The site on YjhB, a NUDIX-family ADP-ribose pyrophosphatase from the Terrabacteria group, poses a mixed chemical problem. A strand edge offers backbone hydrogen bonds and aromatic rings, but it lies among charged loops and a largely polar stretch of helix. A binder has to cover the nonpolar surface without stranding the polar groups around it.

The target sequence is: MEYWDIYDKDKMPTGRTMERNDWNMADGDYHLTVLGAIKRPDGRFLITQRKLNKQWAPGVWEVSGGGVSAGESSEKAVWREVSEEVGLDVRQARSGGYVFTYRRDNPEEKNNYFVDVYCYEMDITEADVVLQAAEAEDFMFATVEEIKALAAKGMFLHYDSIRQIFE

The starting design, a 72-residue minibinder, is: MEPLEIDEEELEELFEDFVEEMRDYFGDDDDDNYEAEAELIPLSDNGRDFMAVFYYQIGDTTFLARFPVRFR

Backbone model:
Amino acid sequence: MEYWDIYDKDKMPTGRTMERNDWNMADGDYHLTVLGAIKRPDGRFLITQRKLNKQWAPGVWEVSGGGVSAGESSEKAVWREVSEEVGLDVRQARSGGYVFTYRRDNPEEKNNYFVDVYCYEMDITEADVVLQAAEAEDFMFATVEEIKALAAKGMFLHYDSIRQIFE
Amino acid sequence: MEPLEIDEEELEELFEDFVEEMRDYFGDDDDDNYEAEAELIPLSDNGRDFMAVFYYQIGDTTFLARFPVRFR
Repeated sequence: MEYWDIYDKDKMPTGRTMERNDWNMADGDYHLTVLGAIKRPDGRFLITQRKLNKQWAPGVWEVSGGGVSAGESSEKAVWREVSEEVGLDVRQARSGGYVFTYRRDNPEEKNNYFVDVYCYEMDITEADVVLQAAEAEDFMFATVEEIKALAAKGMFLHYDSIRQIFE
Repeated sequence: MEPLEIDEEELEELFEDFVEEMRDYFGDDDDDNYEAEAELIPLSDNGRDFMAVFYYQIGDTTFLARFPVRFR
């Protein structure tokens, strides 16, 4: 069973934990997630497509990411999520790291969370990617214009929240 | 993480810069639907060490800048 640390509105640890996907969060409680964008020197971003059988957002494109486990740092979580999802080690990136944090308040859904957004420049090709086949349908190295086109069709997750990394 | 040594005027300038940067990304001439604020959260009892947190809220999303500071 995976657990998440609970943070307050200022992203300070509360010392409490919750079970992963326990969507009964009180107002003022937040869990932490990460996104790890991978950009090539040519400006293309590595994006993955969610499996078509997913209950939430099937077939939609995204950057790698996931929940930060209880006791895990944000940076370690992004290393782990990228490694698991696309087989890359961001510690070997040419440059990059943490960029910014945003917070989503979803009290009606009882799912409030922070997102730590990372962006790494890596000189990689398709041969370097090892896709987590059970979780992802496909991947591509997309231009910013392709990502914007996907977002305009509702087929790219979190675009409005992270669009600054695409500029 | 080493704290940024700062005084109140310098902190205010950093906050104004943050708001301006966020306005450049998300605002336009007619966009009045944002809120921005800064908080200082004590990191110790010494009255000098804080986590500075800048907030820029638009809709359901709040963008944050967080960094430790030590007041002179």

All structures and outcomes here are computed predictions, and real binding may differ.

The binder's fourth strand pairs with the target's edge, T62 and L64 making backbone hydrogen bonds to target R103 and T101. Its first helix meets the target helix around R163, and its sheet faces the target's K9–M12 loop. Each mutant is built on and compared with the template, the best design so far.

T62→I alters a fourth-strand residue that lies against target R103. The mutant is computed to be neutral and is set aside. Isoleucine keeps both that contact and the backbone pairing, so either β-branched side chain seems to serve.

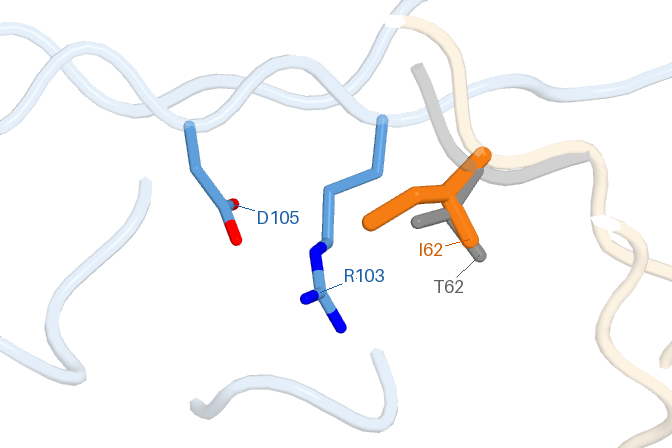
T62→I is shown near target R103 and D105, with the old side chain gray, the new one orange and target residues blue. Here and below, any dashes link polar atoms that lie close in one sampled model; the discussion ignores those that don't recur across predictions.

M22→Q/T62→I combines the same edit with one at helix residue M22, which has no steady contact with the target. The pair is computed to be favorable and becomes the template. Q22 also stays clear of the target, while binder T61 trades a hydrogen bond with target R104 for one with S161. Since I62 alone changes little, Q22 appears to matter, alone or with it, though the contacts do not show how.

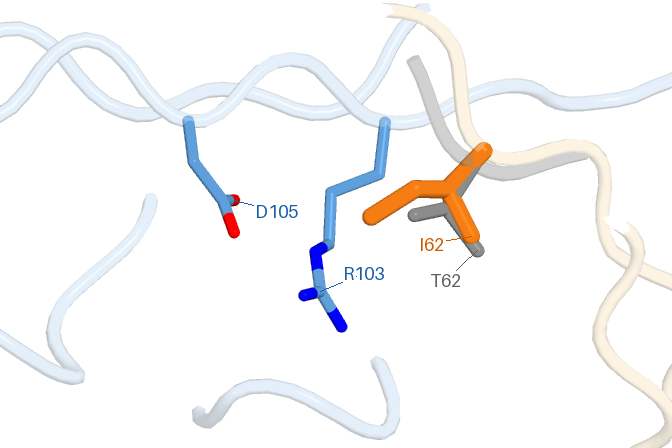
The T62→I edit of this pair appears beside target R103 and D105.

I41→V shortens a second-strand side chain that rests on target D10 and M12. This mutant is more likely to bind, by the model, and is carried forward. Valine touches the same residues, so it may simply fit more easily against the loop.

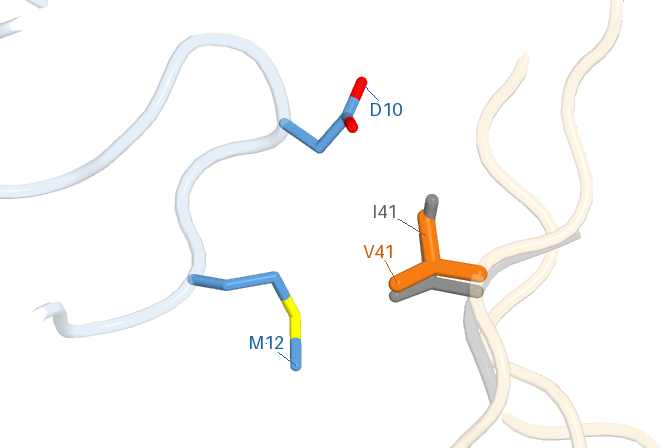
I41→V is shown with target D10 and M12.

N33→E/R66→H changes a loop residue with no lasting target contact and a fourth-strand arginine that hydrogen-bonds to the backbone of target D10 and K11. The result is computed to be favorable, and both edits stay. H66 keeps the D10 bond and still lies against K11, while E33 finds no partner. Removing a positive charge beside the lysine plausibly helps, but neither edit is tested alone.

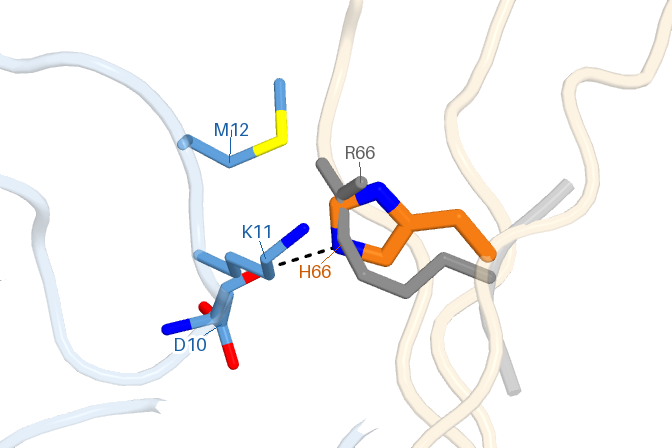
R66→H is drawn with target D10, K11 and M12.

F26→Y adds a hydroxyl to a ring on the binder's helix that contacts target R163 and Q164. By the model, binding is about as likely as before, and F26 stays. Tyrosine gains a hydrogen bond to Q164, which perhaps only repays the cost of taking the hydroxyl out of water.

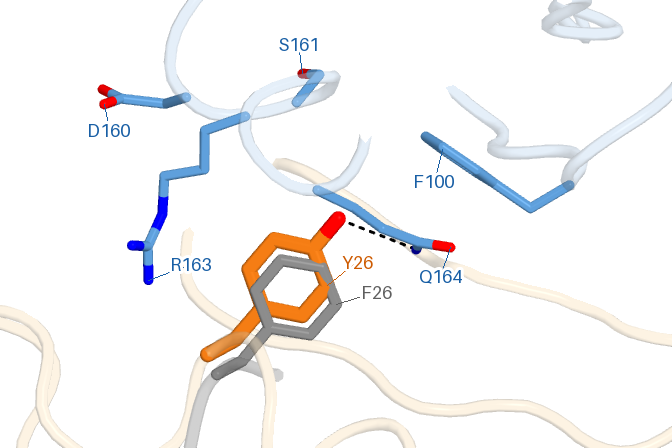
F26→Y is shown with target F100, R163 and Q164.

M51→R/D60→N replaces a third-strand methionine lying on target M12 and a loop aspartate whose backbone bonds to target R104. The mutant is computed to be strongly unfavorable and is dropped. R51 bonds to the backbone of target K11 but brings like charges together, and binder H66 loses its bond to D10. N60 keeps its backbone bond but gives up a negative charge near R104. Either change could be costly.

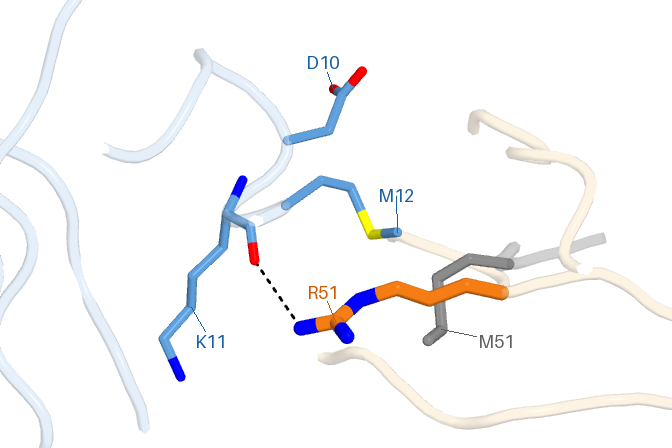
M51→R appears with target D10, K11 and M12.

M51→L/D60→N instead puts leucine at the M12 contact, with the same edit near R104. This mutant is far less likely to bind, by the model, so the template stands. L51 still touches target M12, though binder V41 no longer does. The shared loss of D60's charge is the simplest explanation for both results, but methionine may also be hard to replace.

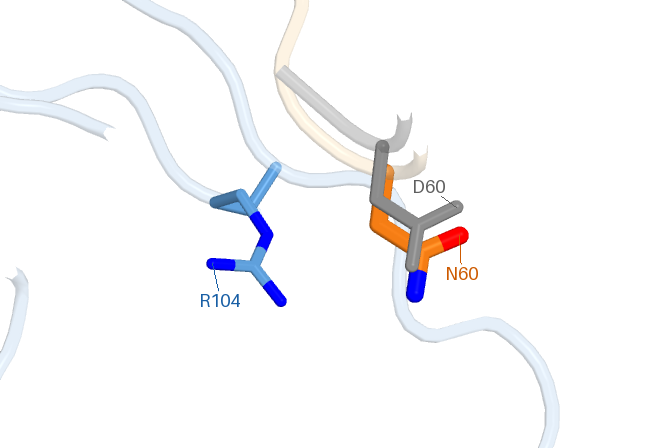
D60→N is shown beside target R104.

F63→Y modifies the fourth-strand ring that sits against target F100, Y102 and S161. The edit is computed to be favorable and joins the template. Y63 keeps both aromatic contacts and hydrogen-bonds to the S161 backbone, while binder Y25 and F26 settle onto F100. Tyrosine probably suits this boundary between aromatic and polar surface.

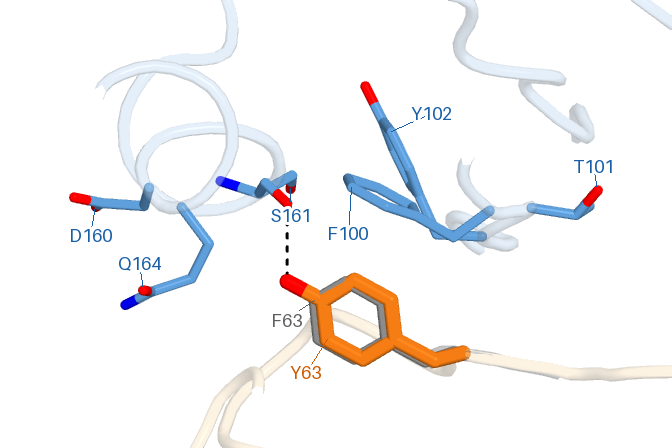
F63→Y is drawn among target residues including F100, Y102 and S161.

I62→Q puts a polar side chain where isoleucine lies along target R103. The model makes this mutant less likely to bind, and I62 is retained. Glutamine keeps the strand pairing and swaps packing for a hydrogen bond to R103, while binder D60 loses its bond to target R104. A β-branched residue, whether threonine or isoleucine, may support this strand better.

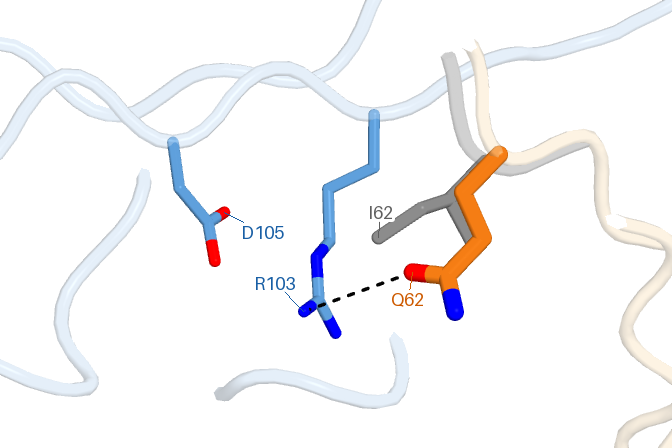
I62→Q is shown with target R103 and D105.

E39→Q removes the charge from a second-strand residue that now only grazes target K9 and D10. The edit is computed to make little difference and is not kept. Q39 just brushes D10, suggesting a peripheral position.

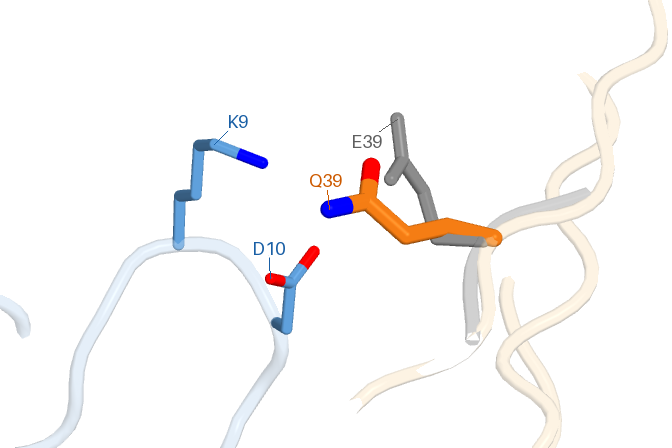
E39→Q appears near target K9 and D10.

V53→S changes a third-strand valine in marginal contact with target D10. It is computed to be highly unfavorable and is discarded. Serine's own contact is just as slight, but binder Y25 and F26 leave target F100. Valine may brace the binder's sheet and thereby position the rest of the interface.

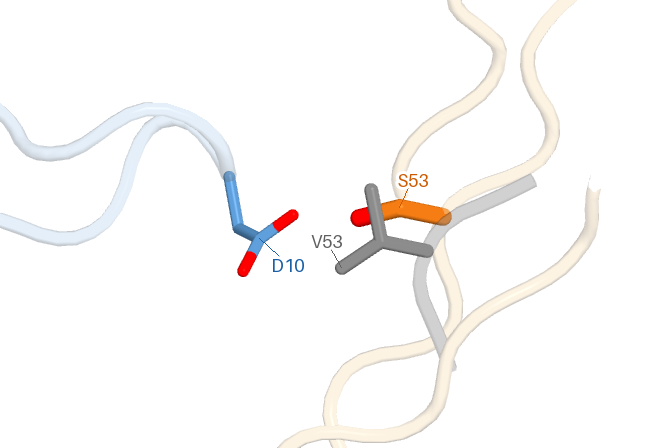
V53→S is drawn beside target D10.

D24→S/Y25→F edits the binder's helix, where D24 has no steady partner and Y25 rests on target F100 and Q164. The mutant is about as likely to bind as the template, by the model, and is left behind. S24 remains free, and F25 keeps both contacts and adds target V99. The hydroxyl here seems dispensable.

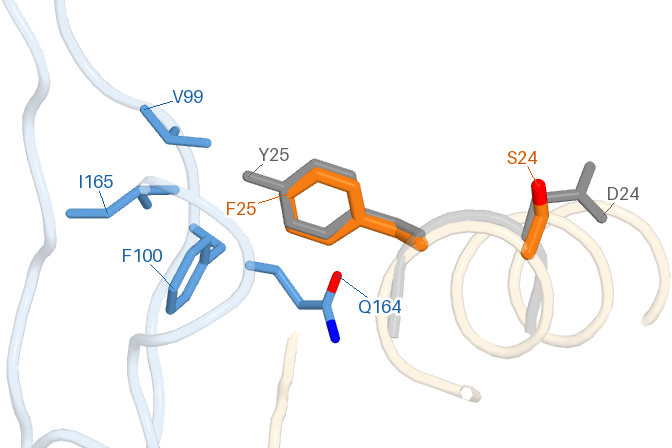
D24→S/Y25→F is shown with target V99, F100, Q164 and I165.

F26→W enlarges the neighboring ring, which also touches target F100 and Q164. The computed effect is neutral, leaving the template unchanged. Tryptophan additionally reaches target S161, I162 and R163, but the salt bridge from binder D28 to R163 is lost. Gain and loss may cancel.

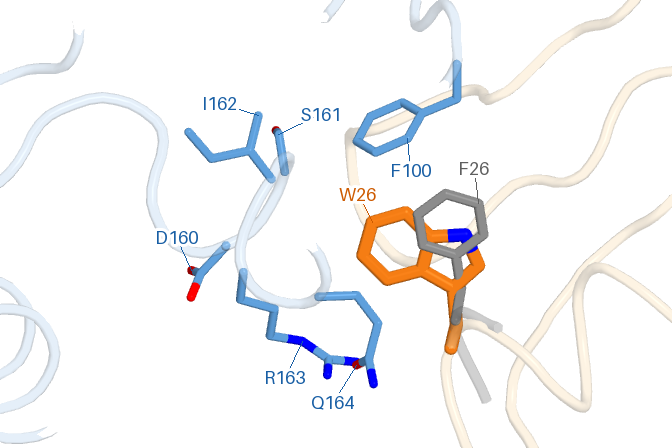
F26→W appears with target F100 and D160 through Q164.

T61→Y replaces a fourth-strand threonine that contacts target Y102 and hydrogen-bonds to S161. This edit is computed to be unfavorable, and T61 stays. The ring reaches target R104, but the S161 bond disappears, along with binder D60's bond to R104 and the helix's contacts with target F100. Tyrosine is probably too bulky here.

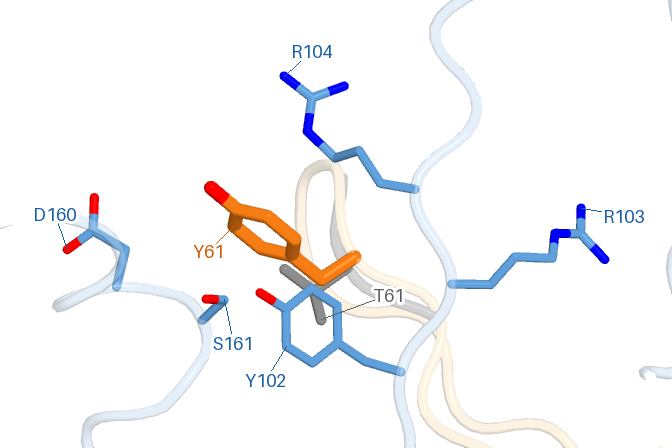
T61→Y is shown with target Y102, R104 and S161.

L4→I alters a first-strand residue with no regular target contact. The mutant is less likely to bind, by the model, and is not adopted. I4 makes no steady contact either, yet binder Y25 and F26 again come off target F100. An indirect effect through the fold is possible, though the cause is unclear.

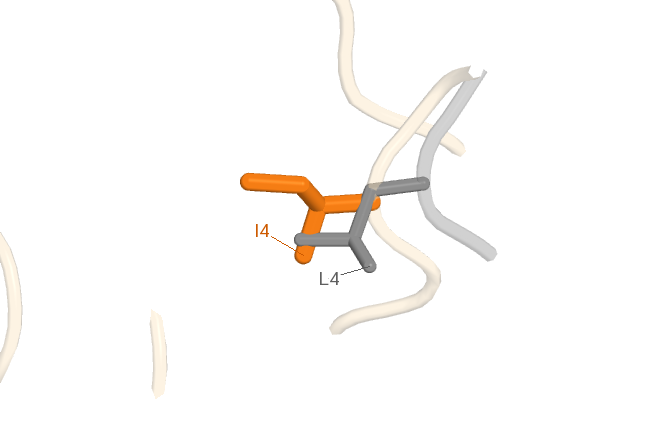
L4→I is shown with no target residue close enough to draw.

L43→V trims a binder loop residue at the fringe of target M12. It is computed to be neutral, and L43 remains. Valine's contact is equally faint, so little seems to depend on it.

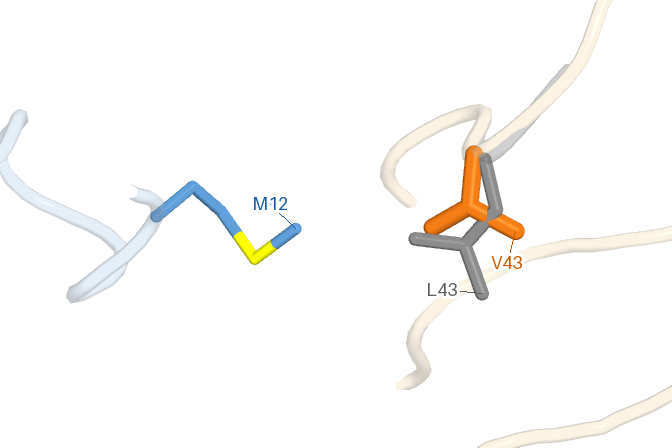
L43→V is drawn near target M12.

F26→Y/H66→R changes the ring on target F100 and Q164 and the histidine at target D10 and K11. The pair is computed to be unfavorable and is rejected. Y26 bonds to Q164 and shifts to R163, and both helix rings lose F100. R66 regains its bond to the K11 backbone but again sits near that lysine's charge. Repulsion is a plausible cause, although F26→Y is neutral only on an earlier template and may contribute here.

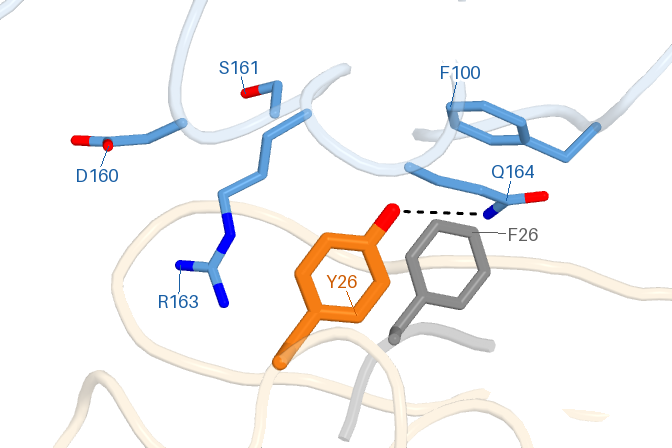
The F26→Y edit of this pair appears with target F100, R163 and Q164.

The best design overall carries M22→Q/N33→E/I41→V/T62→I/F63→Y/R66→H. By the model, it is far more likely to bind than the starting design, and its interface is predicted with confidence.

Its sequence is: MEPLEIDEEELEELFEDFVEEQRDYFGDDDDDEYEAEAELVPLSDNGRDFMAVFYYQIGDTIYLAHFPVRFR

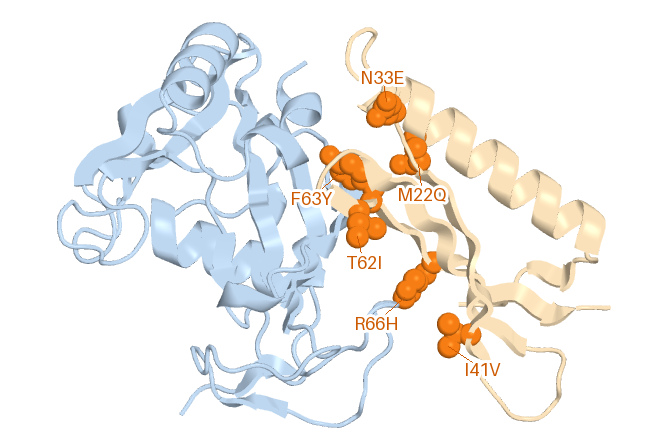
The whole final complex shows the target in pale blue, the binder in pale orange and side chains that differ from the start as orange spheres.

The predictions favor a binder strand paired with target T101 and R103 through positions 64 and 62. Along it they prefer a small hydrogen-bonding residue at 61, a β-branched one at 62, and a tyrosine at 63 that covers target F100 and Y102 while bonding to S161. Aromatic rings at binder 25 and 26 meet target F100 and Q164, with no evident benefit from extra size at 26. Against the target's K9–M12 loop, the favored design offers a compact V41, a nonpolar M51, and hydrogen bonds from Y55 and H66.

The predictions argue against a bulky ring at 61, glutamine at 62, and disturbing V53 or L4, even though these two make little or no target contact. More tentatively, since the evidence comes from paired edits, they favor keeping binder D60 acidic near target R104 and keeping positive charge away from target K11.